Client: A proline stands out at this site, in a target loop beside a patch of strands. The target is a C-type lysozyme inhibitor domain-containing protein from unclassified Halobacteriovorax: MKLVKLFIISLITSFAFANSTNISCQGEGYSFSVHENKAVIKTLESTYDVSVKQSGANYTGVLKAEGYLGFRFILKGKEGELKLVGPKSVTKKMKCSIIK

The starting binder is an antibody Fv: VH: QVQLVQSGAEVKKPGSSVKVSCKASGGTSSLALNSWVRQAPGQGLEYLGWIGTINDVTKYNEKFKGRVTITADKSTSTAYMELSSLRSEDTAVYYCARREFDVYSDDDAYEYWGQGTMVTVSS VL: DVVMTQSPLSLPVTLGQPASISCRSSQSLVDDDGDNYLYWFQQRPGQSPRRLIYKASNRDSGVPDRFSGSGSGTDFTLKISRVEAEDVGVYYCMQAINSPYTFGQGTKLEIK

Predicted complex (target, then binder):
């Protein structure tokens, strides 16, 4: 009974976190928003609709863009940091709100 | 660590094409950029272009517009460079290079080079 | 294309003495984040190129600390504090701020 509760809590926490998180962030002319397993990245020039994987406070994925291979976003409370990774990387600090 | 092994030397006639392969082994990152650089005998280095191996986005040196094609086969961890309409001036050693990126690191992409492939274009 | 100009093109050096190689670009190599997209390569006789320095001043893993890079914008320098026999070869700078990436002409380092 006691071990079964710990496993159930762990599984529920994992599934609830993955399914319920919606964030919307803006900063330095960029935006990053997430709903479930999808994200929208807006740069000064372009908008990317991408798949996203979440592990704790980290949101990562692949970009099909000239100059970028992937991205990482890390959420720190109501702030965050978006990095676009490639031959030239870009890092943008952001302010975020959590949305249902 | 990562090792890049290129296909063997080739002798080609003008007007033909060559396709050089570059097989990566020991790599741990799917976020990689495979580049191609050539060096004519006794000359400096000349950049041809690159491919992002996970997204297939390419960038070419416009000097080679229409003659160079860079591709990747993810299932074999192999990148390819094809140069068409060969000229004697294309005689060079062709190198592949690979940069592996990590979304969690702010500092370096590790860079690895193949052994080079000599392509000789003569009649 | 960004033109990269190295000086000198030939560099004879006495063992144990310092060496310095200059690289100048036709346009700034600094991006919006303040990084300089300037790279230094070494090519030993009969070998593939090897990256020594990334982003102007950072040594790659396994590169001896006698190699250092400096500079910003359009003017860059590679220094070898004490030349050793294995340092013989050709040194190239390369810019990666704009496609196509371009190399300098190379500097041939020899022991005199």
């Amino acid at each position: 009974m006691k071990l079964v509760k710990l496993f159930i809590i762990s599984l529920i926490t994992s599934f609830a976190f993955a399914n319920s998180t919606n964030i919307s962030c803006q900063g330095e002319g960029y935006s990053f928003s997430v709903h479930e397993n999808k994200a929208v990245i807006k740069t000064l020039e372009s908008t990317y609709d991408v798949s996203v994987k979440q592990s704790g406070a980290n949101y990562t994925g692949v970009l099909k863009a000239e100059g970028y291979l992937g991205f990482r976003f890390i959420l720190k409370g109501k702030e965050g940091e978006l990095k676009l990774v490639g031959p030239k990387s870009v890092t943008k600090k952001m302010k975020c709100s959590i949305i249902k | 660590q990562v090792q890049l092994v290129q296909s063997g030397a080739e002798v080609k006639k003008p007007g033909s094409s060559v396709k050089v392969s570059c097989k990566a082994s020991g790599g741990t990152s799917s976020l990689a950029l495979n580049s191609w650089v050539r060096q004519a005998p006794g000359q400096g280095l000349e950049y041809l272009g690159w491919i992002g191996t996970i997204n297939d986005v390419t960038k070419y040196n416009e000097k080679f517009k229409g003659r160079v094609t860079i591709t990747a086969d993810k299932s074999t961890s192999t990148a390819y460079m094809e140069l068409s309409s060969l000229r004697s001036e294309d005689t060079a050693v062709y190198y592949c290079a690979r940069r592996e990126f990590d979304v969690y690191s702010d500092d370096d992409a590790y860079e690895y080079w193949g052994q080079g492939t000599m392509v000789t274009v003569s009649s | 294309d960004v033109v990269m100009t190295q000086s000198p093109l030939s560099l004879p050096v006495t063992l144990g003495q310092p060496a310095s190689i200059s690289c100048r670009s036709s346009q700034s190599l600094v991006d919006d984040d303040g990084d300089n997209y300037l790279y230094w390569f070494q090519q030993r006789p009969g070998q593939s190129p090897r990256r020594l320095i990334y982003k102007a001043s950072n040594r790659d893993s396994g590169v001896p600390d006698r190699f250092s890079g400096s500079g910003s914008g359009t003017d860059f320098t590679l220094k070898i504090s004490r030349v050793e026999a294995e340092d013989v070869g050709v040194y190239y700078c390369m810019q990666a701020i704009n496609s196509p990436y371009t190399f300098g002409q190379g500097t041939k380092l020899e022991i005199k």

Consultant: That proline is P87. Numbering runs sequentially along each chain, and residues without a heavy-chain or light-chain label are the target's. All structures and binding outcomes here are computed, not measured.

Client: The first step combines heavy-chain N55M and R99L with light-chain A96E. The asparagine, in CDR-H2, rests on K64 and hydrogen-bonds to Y68's backbone; the arginine grazes P87, the alanine K88. If the starting design acquires these, which way does binding move?

Consultant: Sharply downward, by prediction, so the start remains the running best. No reliable bound arrangement emerges, so contacts cannot assign blame.

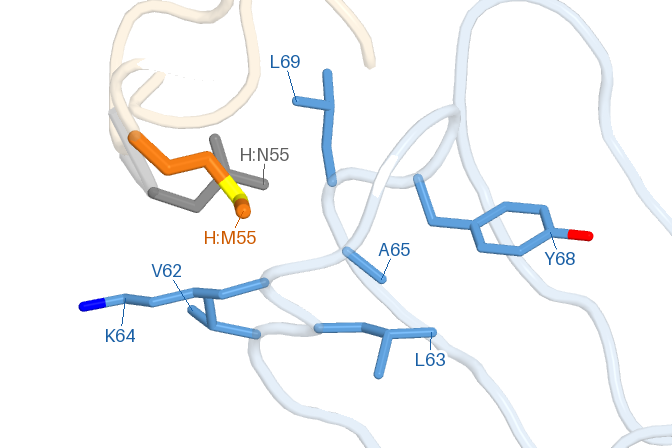
Heavy-chain N55M near K64 and Y68, with the old side chain gray, the new one orange and target residues blue. Only one of the repeated predictions is pictured each time, with dashes for its possible hydrogen bonds; some don't hold up in repeat predictions, and the text doesn't count them.

Client: Heavy-chain Y104, in CDR-H3, lies against N58, T60 and R72, its backbone hydrogen-bonding to R72. With heavy-chain Y104F, would binding suffer?

Consultant: No, it is predicted to hold steady, and the substitution is not kept. Phenylalanine retains N58 and T60 but loses R72. The hydroxyl seems dispensable.

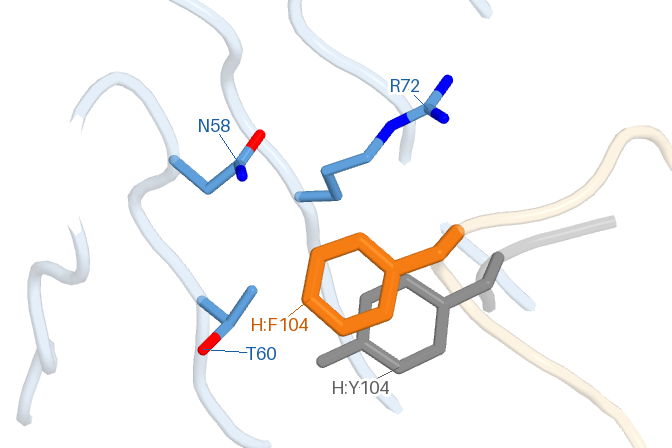
Heavy-chain Y104F with N58, T60 and R72.

Client: Heavy-chain F101 covers L69, V85 and G86, while heavy-chain V103 meets T60 and V85. Does a variant with heavy-chain F101I and V103D bind less well than the running best?

Consultant: Yes, far less well in the prediction, with no dependable pose. Removing a ring and putting a charge beside nonpolar V85 could each hurt.

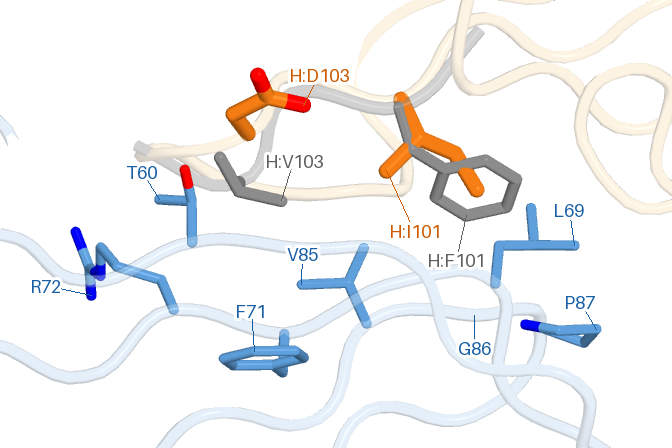
Heavy-chain F101I and V103D laid onto the earlier pose, near T60, L69 and V85.

Client: Heavy-chain L31, in CDR-H1, touches L69, and heavy-chain V57 touches E66. True or false: heavy-chain L31F with V57A loosens binding.

Consultant: True, as modelled. Phenylalanine reaches G70 as well as L69, but alanine makes no lasting contact. The lost valine packing may outweigh anything the ring adds.

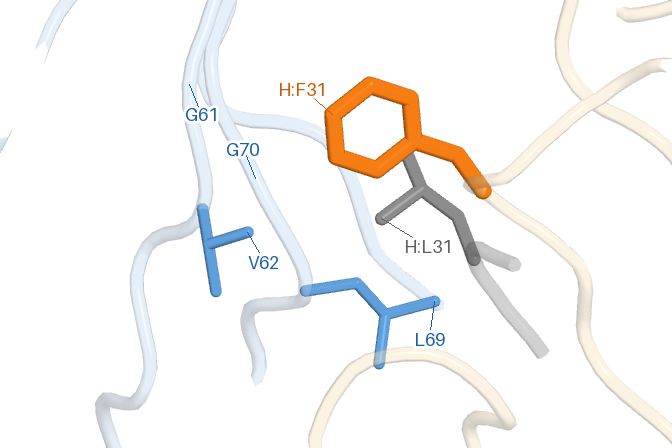
Heavy-chain L31F beside L69 and G70.

Client: Heavy-chain V103 sits on T60 and V85, and light-chain D33, in CDR-L1, hydrogen-bonds to T91's backbone. After heavy-chain V103M and light-chain D33E, does the binder attach better?

Consultant: Yes, it is predicted to, and this becomes the running best. Methionine keeps valine's partners and adds F71 and R72, with a backbone hydrogen bond to R72. Glutamate trades T91 for a salt bridge with K92. Longer reach may help at either position, despite heavy-chain W50 leaving P87, heavy-chain Y104 losing its R72 bond and light-chain Y37 its S89 bond.

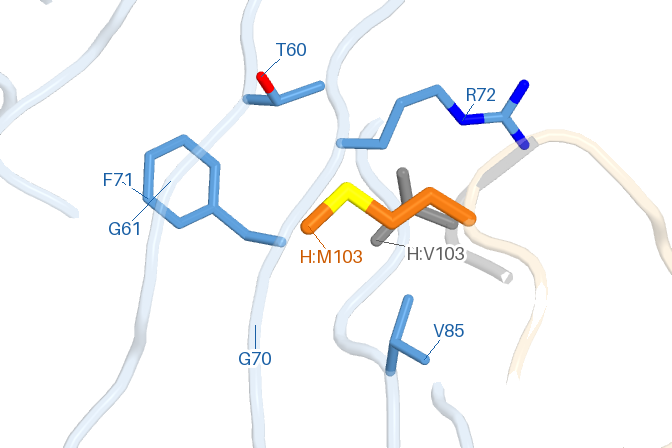
Heavy-chain V103M among T60, F71, R72 and V85.

Client: Heavy-chain F101 now spans L69, V85, G86 and P87. Does heavy-chain F101H weaken or strengthen binding?

Consultant: It weakens predicted binding. Histidine holds only V85, although heavy-chain W50 regains P87. This lone substitution suggests that the largely nonpolar patch prefers the bigger, more hydrophobic ring.

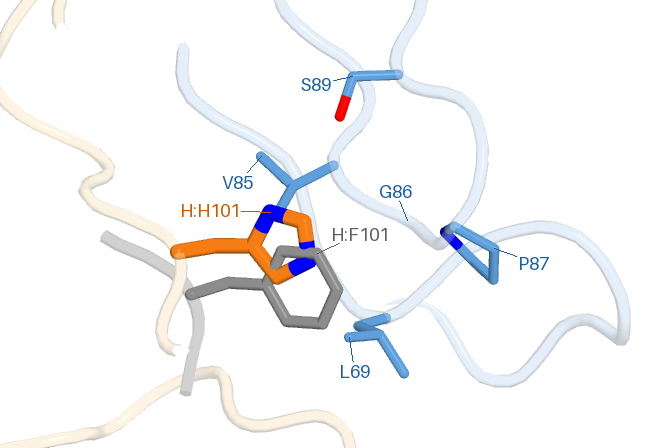
Heavy-chain F101H with L69, V85, G86 and P87.

Client: Light-chain E33 pairs with K92, and light-chain K55 brushes S89. If the running best acquires light-chain E33V and K55M, where does binding go?

Consultant: Probably nowhere; the prediction stays flat and neither is kept. Valine only skims K92, and methionine P87. The salt bridge appears expendable, hinting that heavy-chain M103 matters more in the earlier gain.

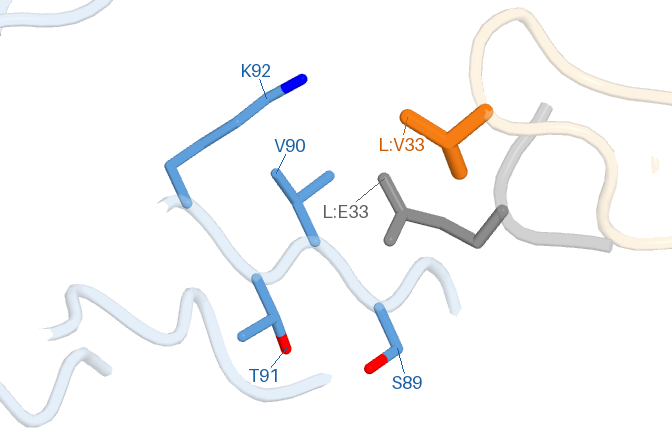
Light-chain E33V near T91 and K92.

Client: Heavy-chain L33 contacts L69 and P87, heavy-chain V57 now lies along K64, A65 and E66, and heavy-chain D106 grazes K83. Would binding suffer with heavy-chain L33H, V57A and D106S?

Consultant: Yes, it is expected to. Histidine keeps both partners, alanine scarcely reaches A65, and serine has no stable contact. Trimming the valine is again a suspect, though the other substitutions may contribute.

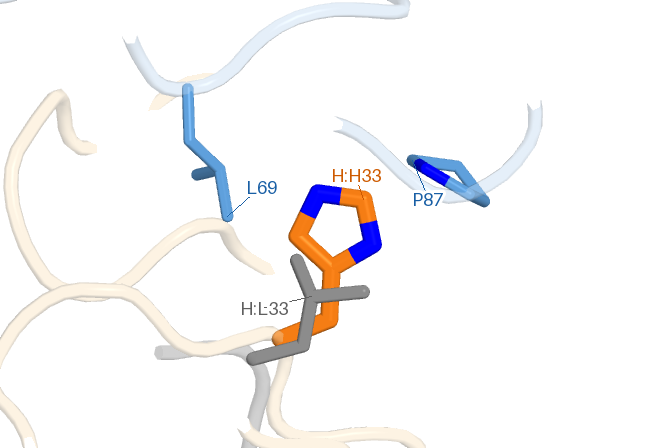
Heavy-chain L33H with L69 and P87.

Client: Heavy-chain N55 hydrogen-bonds to the backbones of L63 and Y68 and leans on K64; light-chain Y37 leans on K88. Does heavy-chain N55V with light-chain Y37M bind less well?

Consultant: Yes, computed binding falls. Methionine keeps K88, and valine nestles against V62, K64 and L69, while heavy-chain I54 loses V62. Valine's side chain cannot hydrogen-bond, and its packing probably fails to replace the amide's bonds.

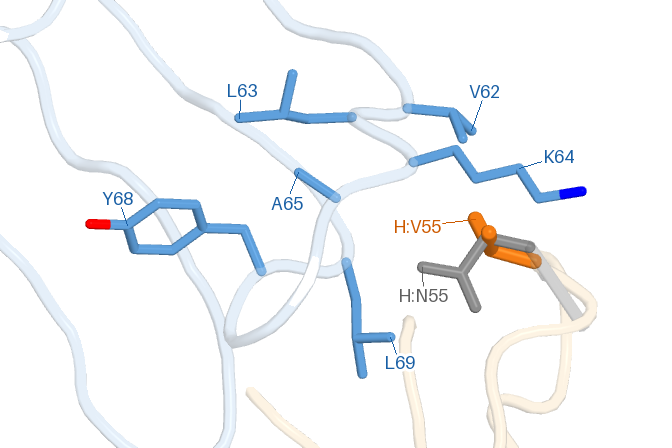
Heavy-chain N55V among V62, L63, K64, Y68 and L69.

Client: Heavy-chain F101 covers L69 and V85 through P87; heavy-chain M103 covers T60, F71, R72 and V85. True or false: heavy-chain F101E with M103F binds less tightly.

Consultant: True, by prediction. Glutamate retains only V85, while the new phenylalanine exchanges V85 for G70. Heavy-chain D106 pairs with R72 but approaches like-charged E81, and the K92 salt bridge goes. A carboxylate on the nonpolar patch is a plausible cause, echoing the histidine result there.

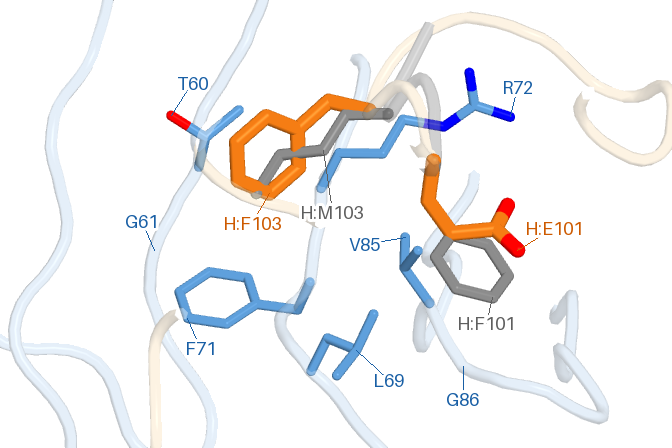
Heavy-chain M103F and F101E near L69, F71, R72 and V85.

Client: Heavy-chain I54 touches V62, and light-chain Y37 touches K88. Can you say whether heavy-chain I54V with light-chain Y37F attaches better?

Consultant: No, modelled attachment is about as before, so the running best stands. Both contacts survive, and valine adds L69. These conservative substitutions apparently preserve the packing.

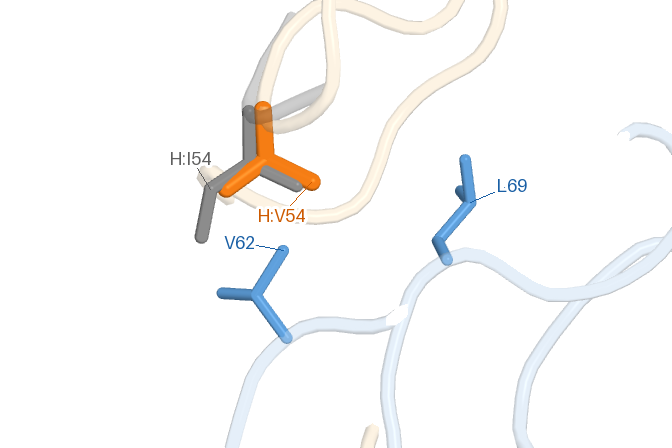
Heavy-chain I54V beside V62 and L69.

Client: This step combines heavy-chain N55S and M103V with light-chain E33D. Asparagine bonds to L63 and Y68, methionine meets T60, F71, R72 and V85, and glutamate pairs with K92. Does binding weaken or strengthen?

Consultant: It is predicted to weaken. Serine loses both hydrogen bonds, valine gives up F71 and V85, and aspartate returns to T91's backbone. The shorter side chains plausibly lack reach, but their effects cannot be separated.

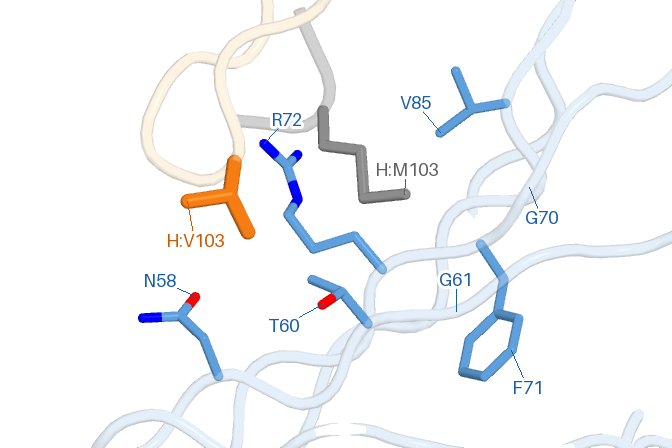
Heavy-chain M103V with T60, F71, R72 and V85.

Client: Suppose the running best acquires heavy-chain N55L and F101K with light-chain E33W, replacing the amide at L63 and Y68, the ring over L69 and P87, and K92's partner. Which way does binding move?

Consultant: Steeply downward in the prediction, with no trustworthy pose to inspect. Losing the amide's bonds and charging the nonpolar patch would fit the earlier declines.

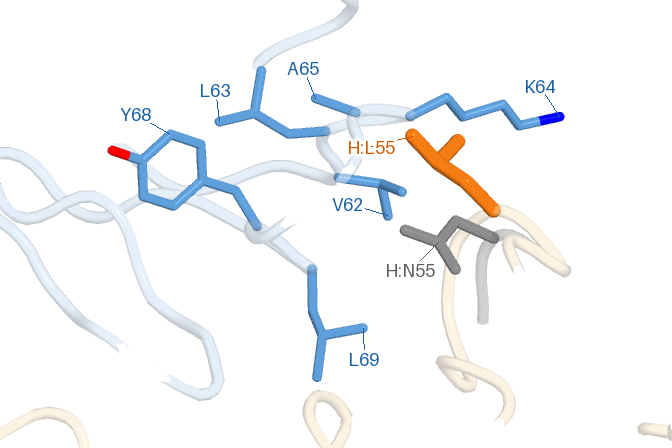
Heavy-chain N55L laid onto the earlier pose, near L63, K64 and Y68.

Client: Heavy-chain V57 lies along K64, A65 and E66, and light-chain E33 pairs with K92. Would binding suffer from heavy-chain V57N with light-chain E33L?

Consultant: Yes, predicted binding suffers, despite some polar contacts gained elsewhere. Asparagine swaps the packing for a hydrogen bond to A65's backbone, leucine settles on T91, and light-chain I97 loses its K88 bond. Since losing the K92 bridge is tolerated in an earlier step, the valine's removal is the likelier cause.

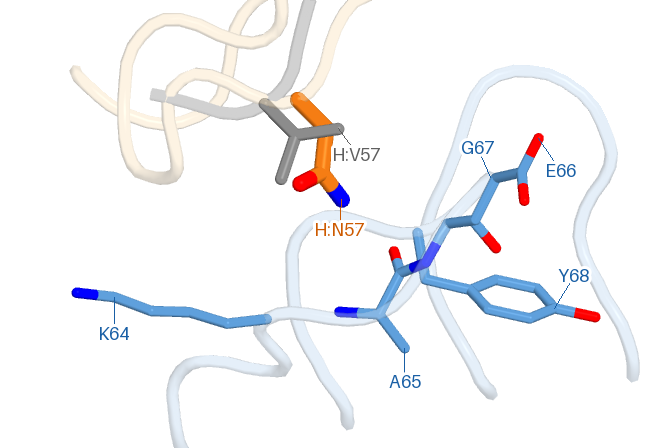
Heavy-chain V57N alongside K64, A65 and E66.

Client: Heavy-chain D102 only brushes K83. Does the heavy-chain D102W variant bind less well than the running best?

Consultant: No, it is predicted to bind better and is carried forward. Tryptophan merely skims K83 and V85, so its own contacts explain little. The loop may settle differently: heavy-chain Y104 gains I74 and heavy-chain D106 forms a salt bridge with K83, while heavy-chain F101 loses V85. Elsewhere, heavy-chain W50 gains E66 and heavy-chain L33 eases off L69.

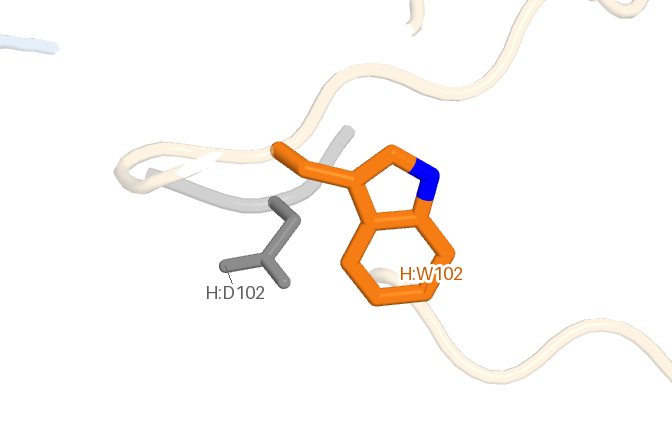
Heavy-chain D102W, with no target residue close enough to be drawn.

Client: Heavy-chain L33 now just grazes L69 and P87, heavy-chain Y104 meets N58, R72 and I74, and light-chain D60 has no lasting contact. True or false: heavy-chain L33T and Y104F with light-chain D60A loosen binding.

Consultant: False; modelled binding tightens, and all three are kept. Threonine fits against L69 and P87, phenylalanine adds T60, and alanine stays off the target. Light-chain Y37 regains its bond to S89's backbone, while heavy-chain W50 leaves E66. Closer packing may explain the gain, but no single substitution earns the credit, and heavy-chain Y104F alone is neutral in the starting design.

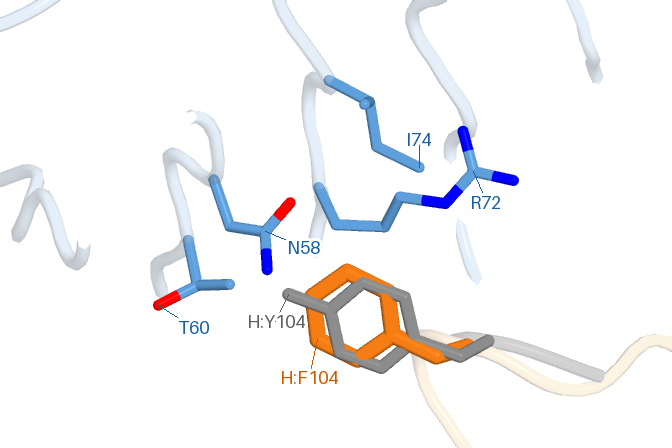
Heavy-chain Y104F with N58, T60, R72 and I74.

Client: Which design is best overall?

Consultant: The one carrying heavy-chain L33T, D102W, V103M and Y104F with light-chain D33E and D60A, predicted to bind far better than the start, with a confidently modelled interface: VH: QVQLVQSGAEVKKPGSSVKVSCKASGGTSSLATNSWVRQAPGQGLEYLGWIGTINDVTKYNEKFKGRVTITADKSTSTAYMELSSLRSEDTAVYYCARREFWMFSDDDAYEYWGQGTMVTVSS VL: DVVMTQSPLSLPVTLGQPASISCRSSQSLVDDEGDNYLYWFQQRPGQSPRRLIYKASNRASGVPDRFSGSGSGTDFTLKISRVEAEDVGVYYCMQAINSPYTFGQGTKLEIK

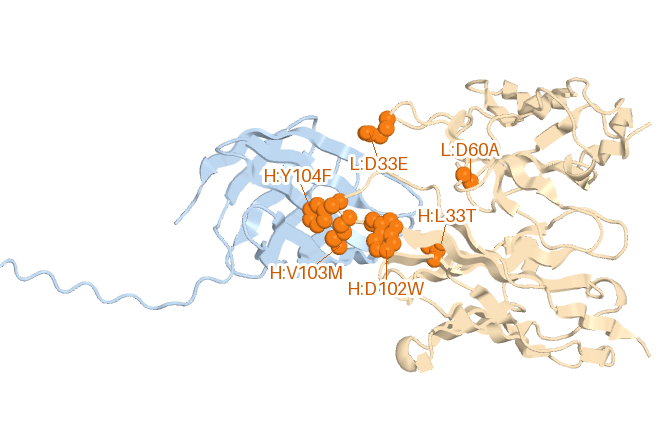
The whole final complex, target pale blue and binder pale orange, with side chains that differ from the start as orange spheres.

Client: What does this target want from a binder?

Consultant: The predictions favor a hydrophobic stretch in CDR-H3: heavy-chain F101 over L69, G86 and P87, the long heavy-chain M103 against F71 and R72, and an aromatic ring at heavy-chain 104 across N58, T60, R72 and I74. They prefer tryptophan to aspartate at heavy-chain 102, perhaps for an indirect reason.

In CDR-H2 they favor the amide of heavy-chain N55, bonding to the backbones of L63 and Y68, and the nonpolar heavy-chain V57 against K64 and A65, though that evidence comes from combined substitutions. Heavy-chain L31, T33 and I54 add packing, and heavy-chain K59 and D106 pair with E66 and K83. Light-chain positions 33 and 37 appear more tolerant.

They disfavor polar or charged side chains at heavy-chain 101 and, less certainly, a charge at heavy-chain 103, a smaller or polar residue at heavy-chain 57, and giving up the hydrogen bonds of heavy-chain N55.